# Shaping an antibody against glucosamine 6-phosphate N-acetyltransferase

An aspartate on a helix, with an arginine right beside it, marks this site on glucosamine 6-phosphate N-acetyltransferase from Rhodosorus marinus. Nearby lie hydrophobic strand residues and acidic loops. The binder was an antibody Fv, and a script chose its replacements. All structures and binding effects here were computed, not observed.

Target sequence: MEAFKVRYMESEDYDRGLFEVLQQLTTSPKVERQVFEKLLEEVKSDGYYHWMVVEVDGLVVGCGSLVVERKLIHSCGLVGHVEDVVVDESVRGKGAGKALIKKLSEKAKEVGCYKAILDCQDDRVPFYEKCDYNRRGAQMALYF

Starting design: VH: EVQLQESGPSLVKPSQTLSLTCSVTGDAEYVVGISWIRKFPGNKLEYMGYIYLGRPIGYHPSLKSRISITRDTSKNQYYLQLNSVTTEDTATYYCASGIQDVWGAGTTVTVSS VL: DIVLTQSPATLSVTPGDSVSLSCRASQSVSTSLHWYQQKSHESPRLLIKYASKSMSGIPSRFSGSGSGTDFTLSINSVETEDFGMYFCQQYSISLTTFGGGTKLEIK

Co-folded model of the target and the binder:
């Protein structure tokens, strides 16, 4: 019996709680439907972005993104960047977050990335270590 | 599999508060949203509101001043309160989960003197 | 607020007939429109989600179409168990409304 499903984002997710879950990452207004649908179509067509959601009971309870970076190093290799990961507190500890990260990591490998990387706060390191990620260095940011 | 069951009074007097409970059994831990819907005499359905990830949202505008939807996760129960009822609130009340693909059996409430 | 207008209010048919039930939205709802069946003394049953996506276990004679403001539920070769009320619903987690219903009855 499957309690949740990890899948690609769909335009209908606008009505299934996608933006309500995304507000847990940051305080931002829900975008207009047309803006979301246009951006989703562009993302699907360019192949660099893989936007996925976690669905439970027909509703979005989490989401995450894989961004594929082309590099000159490592024989013009590819690196997957896992970004914007959120899973609602009410479904944490039930494997939904691990399943989401596994799906994004498998997609990175499938498309030819030689590694997948992400940033997280210190209290999230144990979670990502359970997803086979290893701690590497520190994040540096410059805000404008 | 999830089962939903509504419970509460079958008769309420005008001006009182209607209080109903939706009890969730089966795979209750996977229920992330519960909505309340009522059916009036004459077969009209009205969406009343939704509680999603513990947060009430989407209250019907005509009910907004007198409706409250809450939950108790330790009991797997969801609650509807409707204040200041009138005879126009006589209806069969349902709870439903998800995108309203699973419904309770409904409970009929009559508002009468 | 979005108003859903269902027509006709009542549709009288003989088993074996094919029928179309209409739902019109007062403004665009994209494809966020569901169809329900409710028989006497039963809870509503979701037939079609998101305009055209059949729920598991729904007979293939039921189909949905449309987007924007005009939606149709089609029943190809009505069977005796199909008689009852049919409702459309504009679905959103933040706000939803139901249509007034169409009664499908035996002629």
């Amino acid at each position: 019996m499957e309690a949740f499903k990890v899948r690609y984002m769909e335009s209908e997710d606008y009505d299934r709680g996608l933006f309500e879950v995304l507000q847990q990452l940051t305080t931002s207004p829900k975008v207009e439907r047309q803006v979301f649908e246009k951006l989703l179509e562009e993302v699907k067509s360019d192949g660099y972005y893989h936007w996925m959601v976690v669905e439970v009971d027909g509703l979005v309870v989490g989401c995450g993104s894989l961004v594929v970076e082309r590099k000159l190093i490592h024989s013009c290799g590819l690196v997957g960047h896992v970004e914007d990961v959120v899973v609602d507190e009410s479904v944490r500890g039930k494997g939904a977050g691990k399943a989401l990260i596994k799906k994004l990591s498998e997609k990175a490998k499938e498309v030819g990335c030689y590694k997948a990387i992400l940033d997280c706060q210190d209290d999230r390191v144990p979670f990502y270590e359970k997803c086979d990620y290893n701690r590497r260095g520190a994040q540096m940011a410059l805000y404008f | 599999e999830v089962q939903l069951q509504e419970s509460g009074p079958s008769l309420v007097k005008p001006s009182q508060t209607l209080s109903l409970t939706c009890s969730v059994t089966g795979d209750a831990e996977y229920v992330v949203g519960i909505s309340w819907i009522r059916k009036f005499p004459g077969n009209k359905l009205e969406y009343m509101g939704y509680i999603y990830l513990g947060r009430p949202i989407g209250y019907h505008p005509s009910l907004k001043s007198r409706i409250s939807i809450t939950r108790d996760t330790s009991k797997n129960q969801y609650y509807l309160q409707l204040n200041s009822v009138t005879t126009e609130d006589t209806a069969t009340y349902y709870c439903a989960s998800g995108i309203q693909d699973v419904w309770g059996a409904g409970t009929t409430v009559t508002v009468s003197s | 607020d979005i108003v859903l207008t269902q027509s006709p209010a009542t549709l009288s048919v003989t088993p074996g007939d094919s029928v179309s039930l209409s739902c019109r939205a007062s403004q665009s709802v994209s494809t966020s429109l569901h169809w329900y069946q409710q028989k006497s003394h039963e809870s509503p049953r979701l037939l079609i989600k998101y305009a055209s996506k059949s729920m598991s276990g729904i007979p293939s004679r039921f189909s949905g179409s449309g987007s924007g403001t005009d939606f149709t539920l089609s029943i190809n070769s009505v069977e005796t168990e199909d008689f009852g009320m049919y409702f459309c619903q504009q679905y959103s987690i933040s706000l939803t409304t139901f249509g007034g219903g169409t009664k499908l009855e035996i002629k």

Numbering is sequential along each chain. Antibody residues are marked VH or VL, and unmarked residues belong to the target.

## Step 1: VL Y50N

VL Tyr50, in CDR-L2, rested against Glu12 and Arg16 and hydrogen-bonded to the arginine. Asparagine was predicted to be neutral and was not adopted. It kept the Glu12 contact and the hydrogen bond. Packing against Arg16 disappeared, but so did a like-charge encounter between Arg16 and VL Lys53, perhaps evening things out.

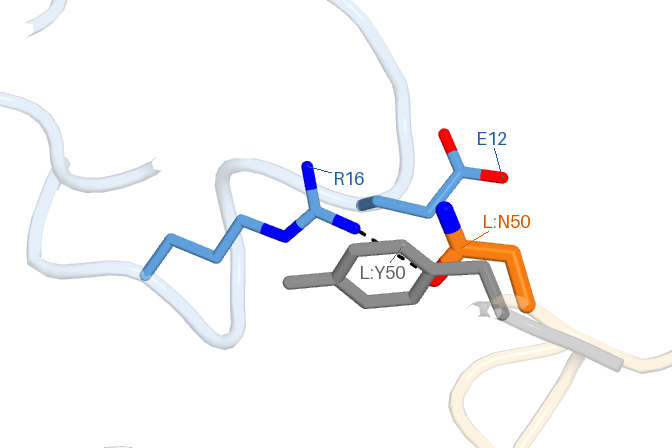
VL Y50N beside Glu12 and Arg16, with the old side chain gray, the new one orange and target residues blue. Only one of the repeated predictions is pictured each time, with dashes for its possible hydrogen bonds; the text counts only contacts that most of the models share.

## Step 2: VL S94V

In CDR-L3, VL Ser94 only grazed Lys30. Valine made little difference to predicted binding, so serine stayed. The new side chain brushed Glu20 and Lys30, probably too lightly to matter.

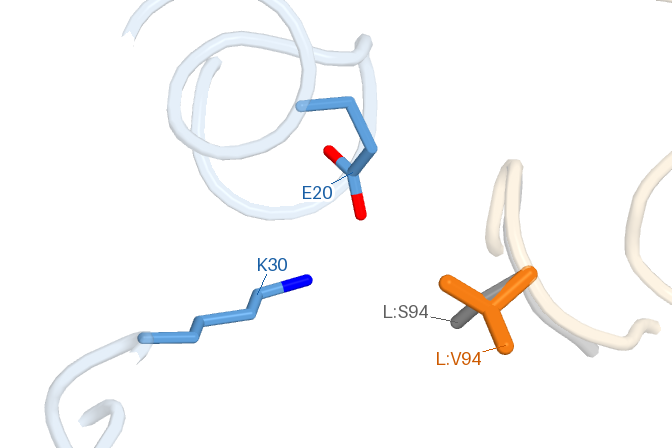
VL S94V near Glu20 and Lys30.

## Step 3: VH G98F

The backbone of VH Gly98, in CDR-H3, hydrogen-bonded to Asp57. Phenylalanine was predicted to be strongly deleterious and was dropped. The variant could not be placed reliably on the target. The loop may need glycine's small size or its backbone freedom.

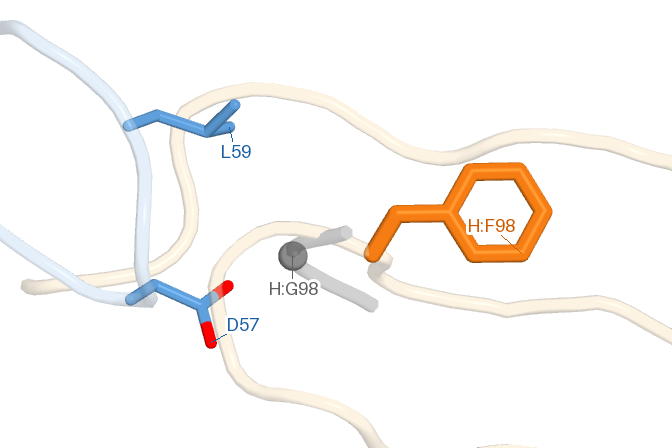
VH G98F, laid onto the earlier design's pose, with Asp57 and Leu59.

## Step 4: VL S92R

VL Ser92, in CDR-L3, sat against Asp15 and hydrogen-bonded to it. The arginine variant was predicted to bind far worse and was discarded. No trustworthy binding geometry emerged. Although its charge complements aspartate, arginine was plausibly too long for such close quarters.

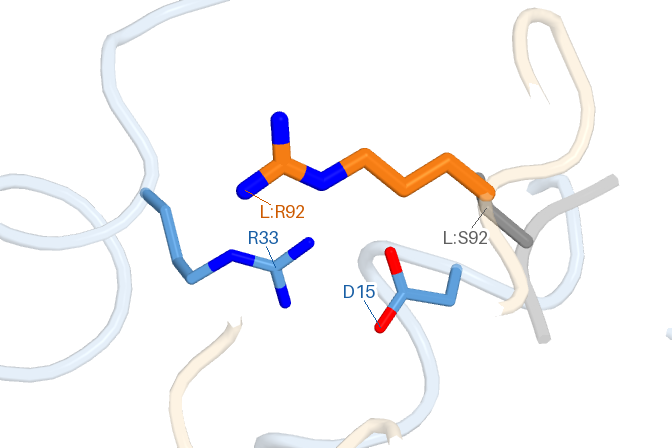
VL S92R with Asp15 and Arg33.

## Step 5: VH I99V

VH Ile99, in CDR-H3, lay against Gly58. Shortening it to valine was expected neither to help nor to hurt, and isoleucine remained. Valine still reached Gly58, suggesting that the extra carbon was dispensable, while VL Ile93 picked up contact with Arg16.

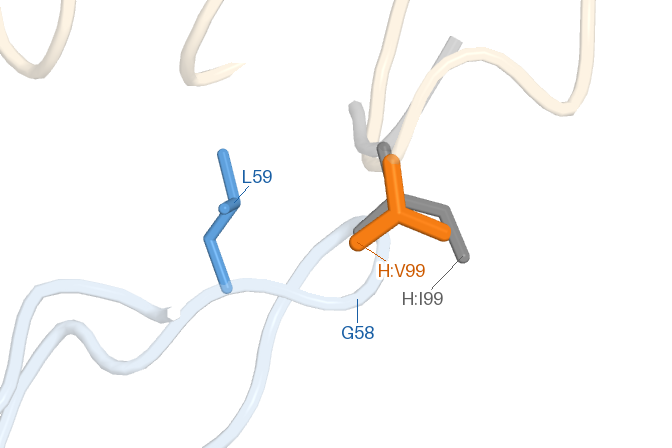
VH I99V beside Gly58 and Leu59.

## Step 6: VL Y91F

VL Tyr91, in CDR-L3, leaned on Asp15. Removing its hydroxyl was predicted to be neutral, and the starting design stayed in place. The ring now met Leu59 instead, VL Ile93 lost its packing on Asp15, and VL Lys53 no longer crowded Arg16. These shifts may have canceled out.

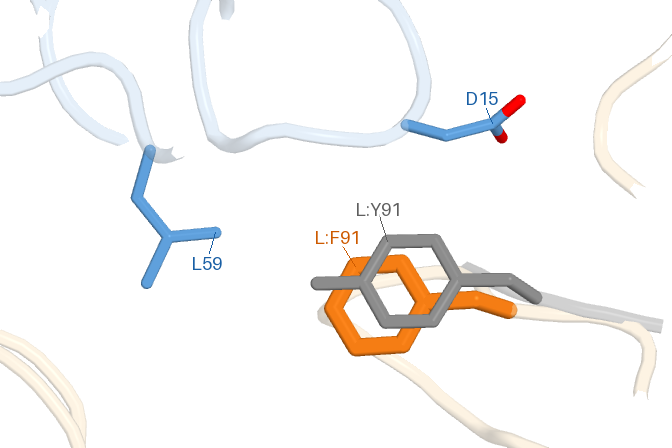
VL Y91F with Asp15 and Leu59.

## Step 7: VL S32G

From CDR-L1, VL Ser32 hydrogen-bonded to Asp15. Glycine was expected to hurt and was rejected. It made no lasting contact, and VL Tyr91 and VH Ile99 came away from Asp15 and Gly58, respectively. The small hydroxyl side chain probably helped seat the antibody.

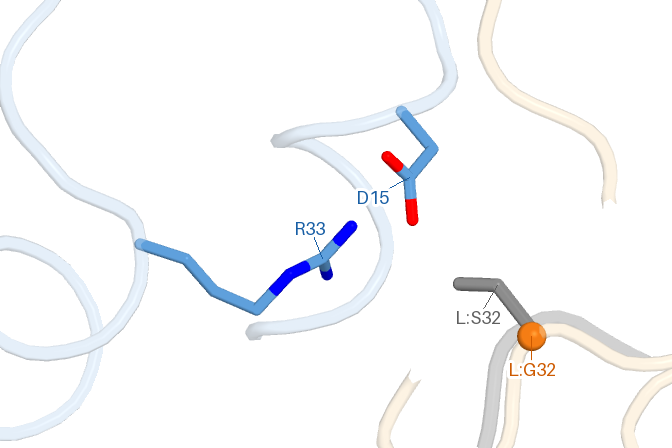
VL S32G near Asp15 and Arg33.

## Step 8: VH Y30R and VH S97K

VH Tyr30, in CDR-H1, touched Ala3, while VH Ser97, in CDR-H3, scarcely reached Asp57. Together, the replacements were predicted to be beneficial, and this became the best design so far.

VH Arg30 hydrogen-bonded to the backbone of Ala3 and VH Lys97 formed a salt bridge with Asp57, although VH Glu29 lost a backbone hydrogen bond to Lys94. Added positive charge likely suited the acidic surface, but neither replacement was tested alone, so the credit belongs to the pair.

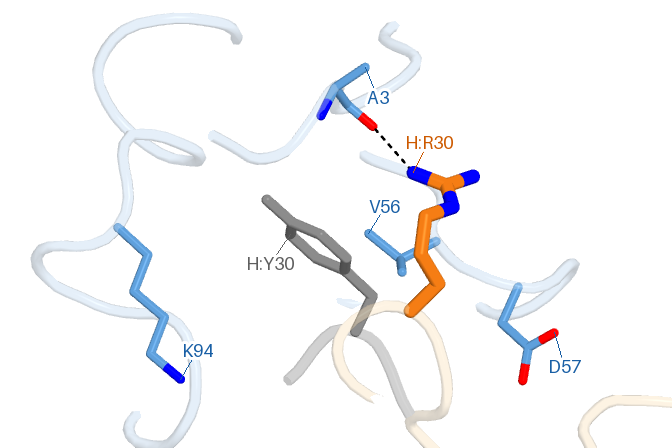
VH Y30R with Ala3, Val56, Asp57 and Lys94.

## Step 9: VL Y91F

VL Tyr91 still leaned on Asp15 when phenylalanine was tried again, now alongside the two VH replacements. The variant was predicted to bind better and was carried forward.

This time the ring stayed on Asp15, and VL Ile93 traded its packing there for Arg16 and Glu20. Losing the hydroxyl may have let CDR-L3 settle differently. The contrast with step 6 suggests that a replacement's value depends on the rest of the design.

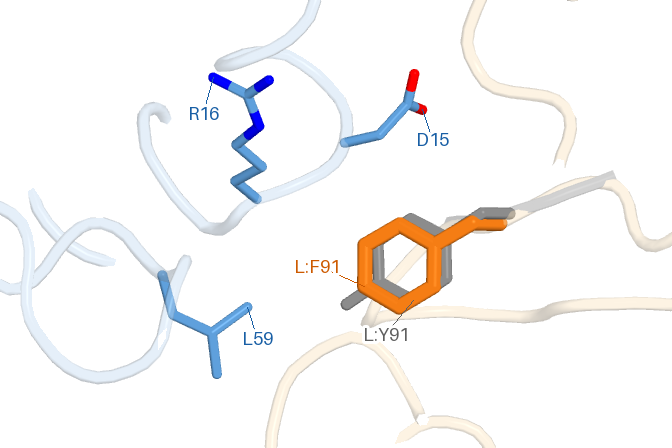
VL Y91F with Asp15, Arg16 and Leu59.

## Step 10: VH E29D and VH Y52I

VH Glu29, in CDR-H1, just skimmed Met1. VH Tyr52, in CDR-H2, nestled against Gly17, Glu20 and Leu59 and hydrogen-bonded to the backbones of Gly17 and Val60. The pair of replacements was predicted to be deleterious and was not kept.

VH Asp29 skimmed Glu2, and VH Leu53 gained contact with Val91, but VH Ile52 had no stable hold on the target. The missing ring was the likelier cause, though the two changes were not separated.

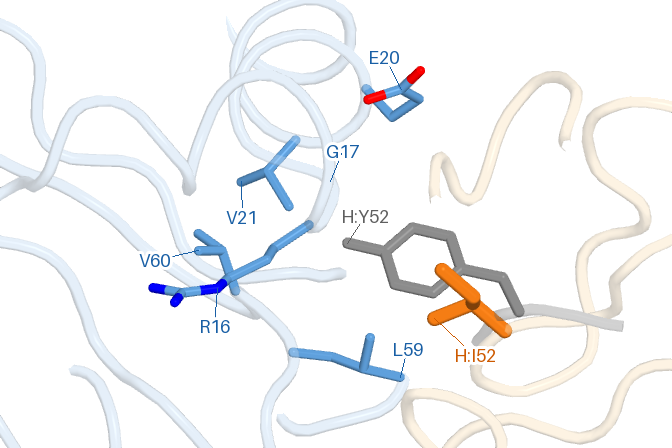
VH Y52I with Arg16, Gly17, Glu20, Val21, Leu59 and Val60.

## Step 11: VH Y52Q

Next, VH Tyr52 alone was replaced, with the same packing and backbone hydrogen bonds in play. Glutamine was expected to hurt badly, so tyrosine stayed. It hydrogen-bonded to Asp88 instead, while VH Leu53 moved from Asp88 to Ser90. A flexible polar side chain apparently could not stand in for a broad, flat ring.

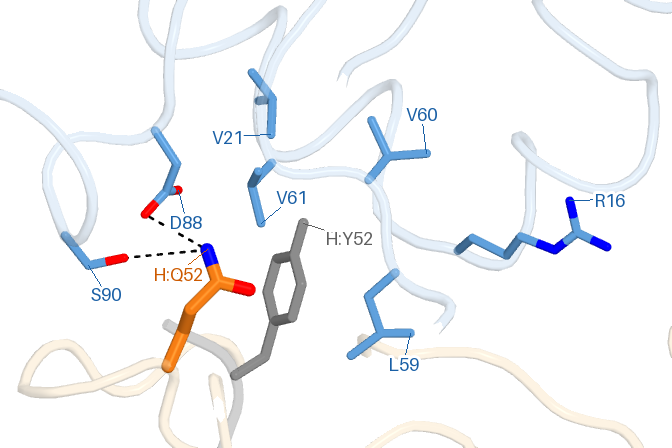
VH Y52Q with Arg16, Val21, Leu59, Val60, Val61, Asp88 and Ser90.

## Step 12: VH G98Y and VL S94D

VH Gly98 now only brushed Asp57 and Leu59, and VL Ser94 was similarly close to Glu20 and Lys30. This combination was predicted to bind much worse and was set aside.

VH Tyr98 pressed against Arg16, Gly58 and Leu59 and hydrogen-bonded to the Gly58 backbone. VL Asp94 formed a salt bridge with Lys30 but approached the like-charged Glu20. Meanwhile, VL Ser32 and VL Phe91 lost their packing on Asp15. Bulk in CDR-H3 may have displaced the light chain, though repulsion could also have contributed.

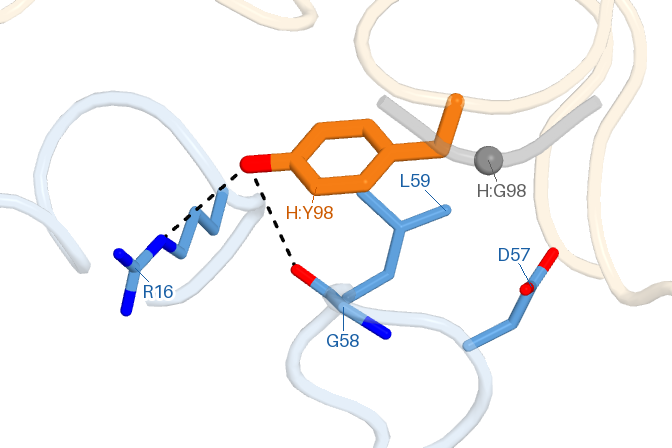
VH G98Y with Arg16, Asp57, Gly58 and Leu59.

## Step 13: VH Y50G

VH Tyr50, in CDR-H2, rested on Leu59. With glycine there, the design was predicted to bind better, making it the best design so far.

Glycine itself made no persistent contact. However, VH Ile57 reached Glu20, and VL Ile93 left Gly17 and Glu20 for Leu59. Removing the ring may have made room for these neighbors to fit more comfortably.

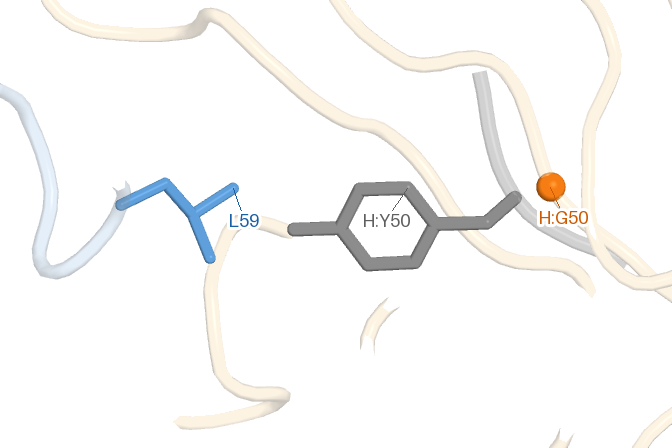
VH Y50G beside Leu59.

## Step 14: VL S92T

At this point VL Ser92 lay against Asp15 without a hydrogen bond. Threonine was predicted to be neutral and was not taken up. It kept the packing and restored the bond, for no clear gain. Unlike arginine, it was probably compact enough to fit.

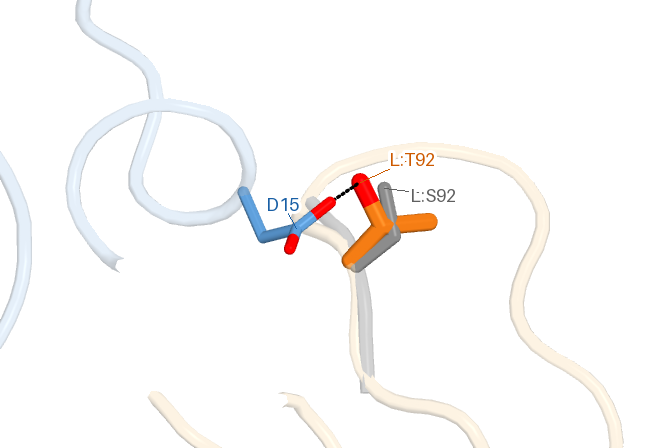
VL S92T beside Asp15.

## Step 15: VH G98L

VH Gly98 remained in faint contact with Asp57 and Leu59. Predicted binding was worse with leucine, so glycine was retained. Leucine found no steady partner, VH Val32 shifted from Val61 toward Asp57, and VH Tyr52 lost its hold on Gly17. As with the aromatic replacements, a larger residue seemed to disturb the pose.

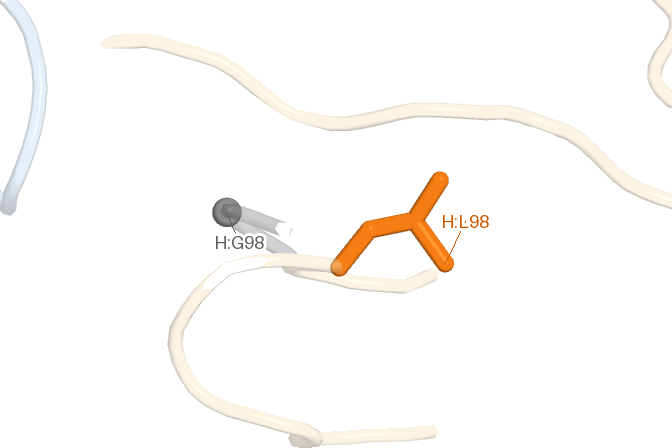
VH G98L, with the old binder laid onto the new pose and no target residue close enough to draw.

## Step 16: VH Y52F and VH Q100H

VH Tyr52 still packed against Gly17, Glu20 and Leu59 and bonded to the Gly17 and Val60 backbones. VH Gln100, in CDR-H3, had no regular target contact. The two replacements left predicted binding about the same and were not carried forward.

VH His100 also stayed clear of the target. VH Phe52 lost the hydrogen bonds but kept the packing and added Val21. Together with steps 10 and 11, this suggests that the ring mattered more than the hydroxyl.

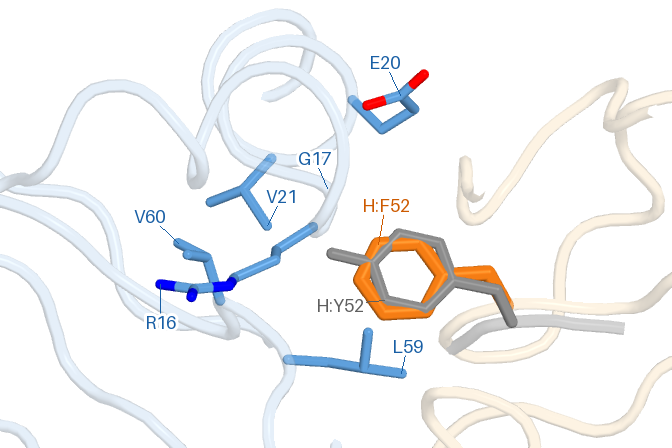
VH Y52F with Arg16, Gly17, Glu20, Val21, Leu59 and Val60.

## Step 17: VL S32Q

VL Ser32 both touched and hydrogen-bonded to Asp15. Glutamine was predicted to be deleterious, and serine stayed. The longer side chain kept those interactions and reached Glu12, but VL Tyr50 lost Glu12 and VL Ile93 lost Arg16. With glycine also unfavorable, this position seemed to need a polar group at just the right distance.

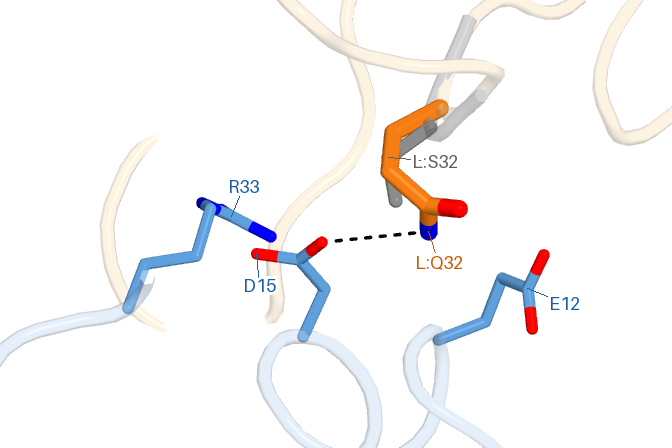
VL S32Q with Glu12, Asp15 and Arg33.

## What the predictions favor

The best design overall came from step 13 and carried VH Y30R, VH Y50G, VH S97K and VL Y91F. It was predicted to bind far better than the start, with a confidently modelled interface.

Final design: VH: EVQLQESGPSLVKPSQTLSLTCSVTGDAERVVGISWIRKFPGNKLEYMGGIYLGRPIGYHPSLKSRISITRDTSKNQYYLQLNSVTTEDTATYYCAKGIQDVWGAGTTVTVSS VL: DIVLTQSPATLSVTPGDSVSLSCRASQSVSTSLHWYQQKSHESPRLLIKYASKSMSGIPSRFSGSGSGTDFTLSINSVETEDFGMYFCQQFSISLTTFGGGTKLEIK

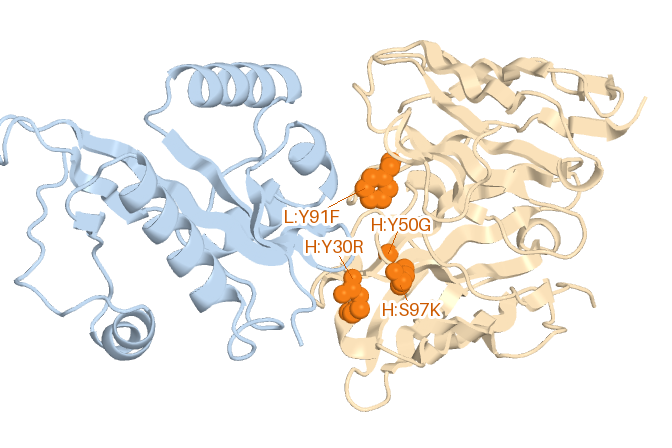
The final complex, with the target pale blue, the binder pale orange and side chains that differ from the start as orange spheres.

Around Asp15, the predictions favor a close fit: serine at VL 32, serine or threonine at VL 92, phenylalanine at VL 91 in this background, and a backbone hydrogen bond from VL Ile93. Neighboring Arg16 accepts a hydrogen bond partner at VL 50, either tyrosine or asparagine.

The surface around Gly17, Glu20 and Leu59 favors an aromatic ring at VH 52, with glycine preferred over tyrosine at nearby VH 50. Aliphatic side chains supply further packing: VH Val32 on Val56, Leu59 and Val61, and isoleucine or valine at VH 99 on Gly58. Positive charge appears to suit the acidic loops, where VH Lys97 pairs with Asp57 and VH Arg55 with Asp88. VH Arg30, introduced together with that lysine, holds the Ala3 backbone.

The predictions argue against enlarging VH Gly98, removing the ring at VH 52, deleting or lengthening the side chain of VL Ser32, and putting arginine at VL 92. Throughout, a new contact deserves to be weighed against what its neighbors lose.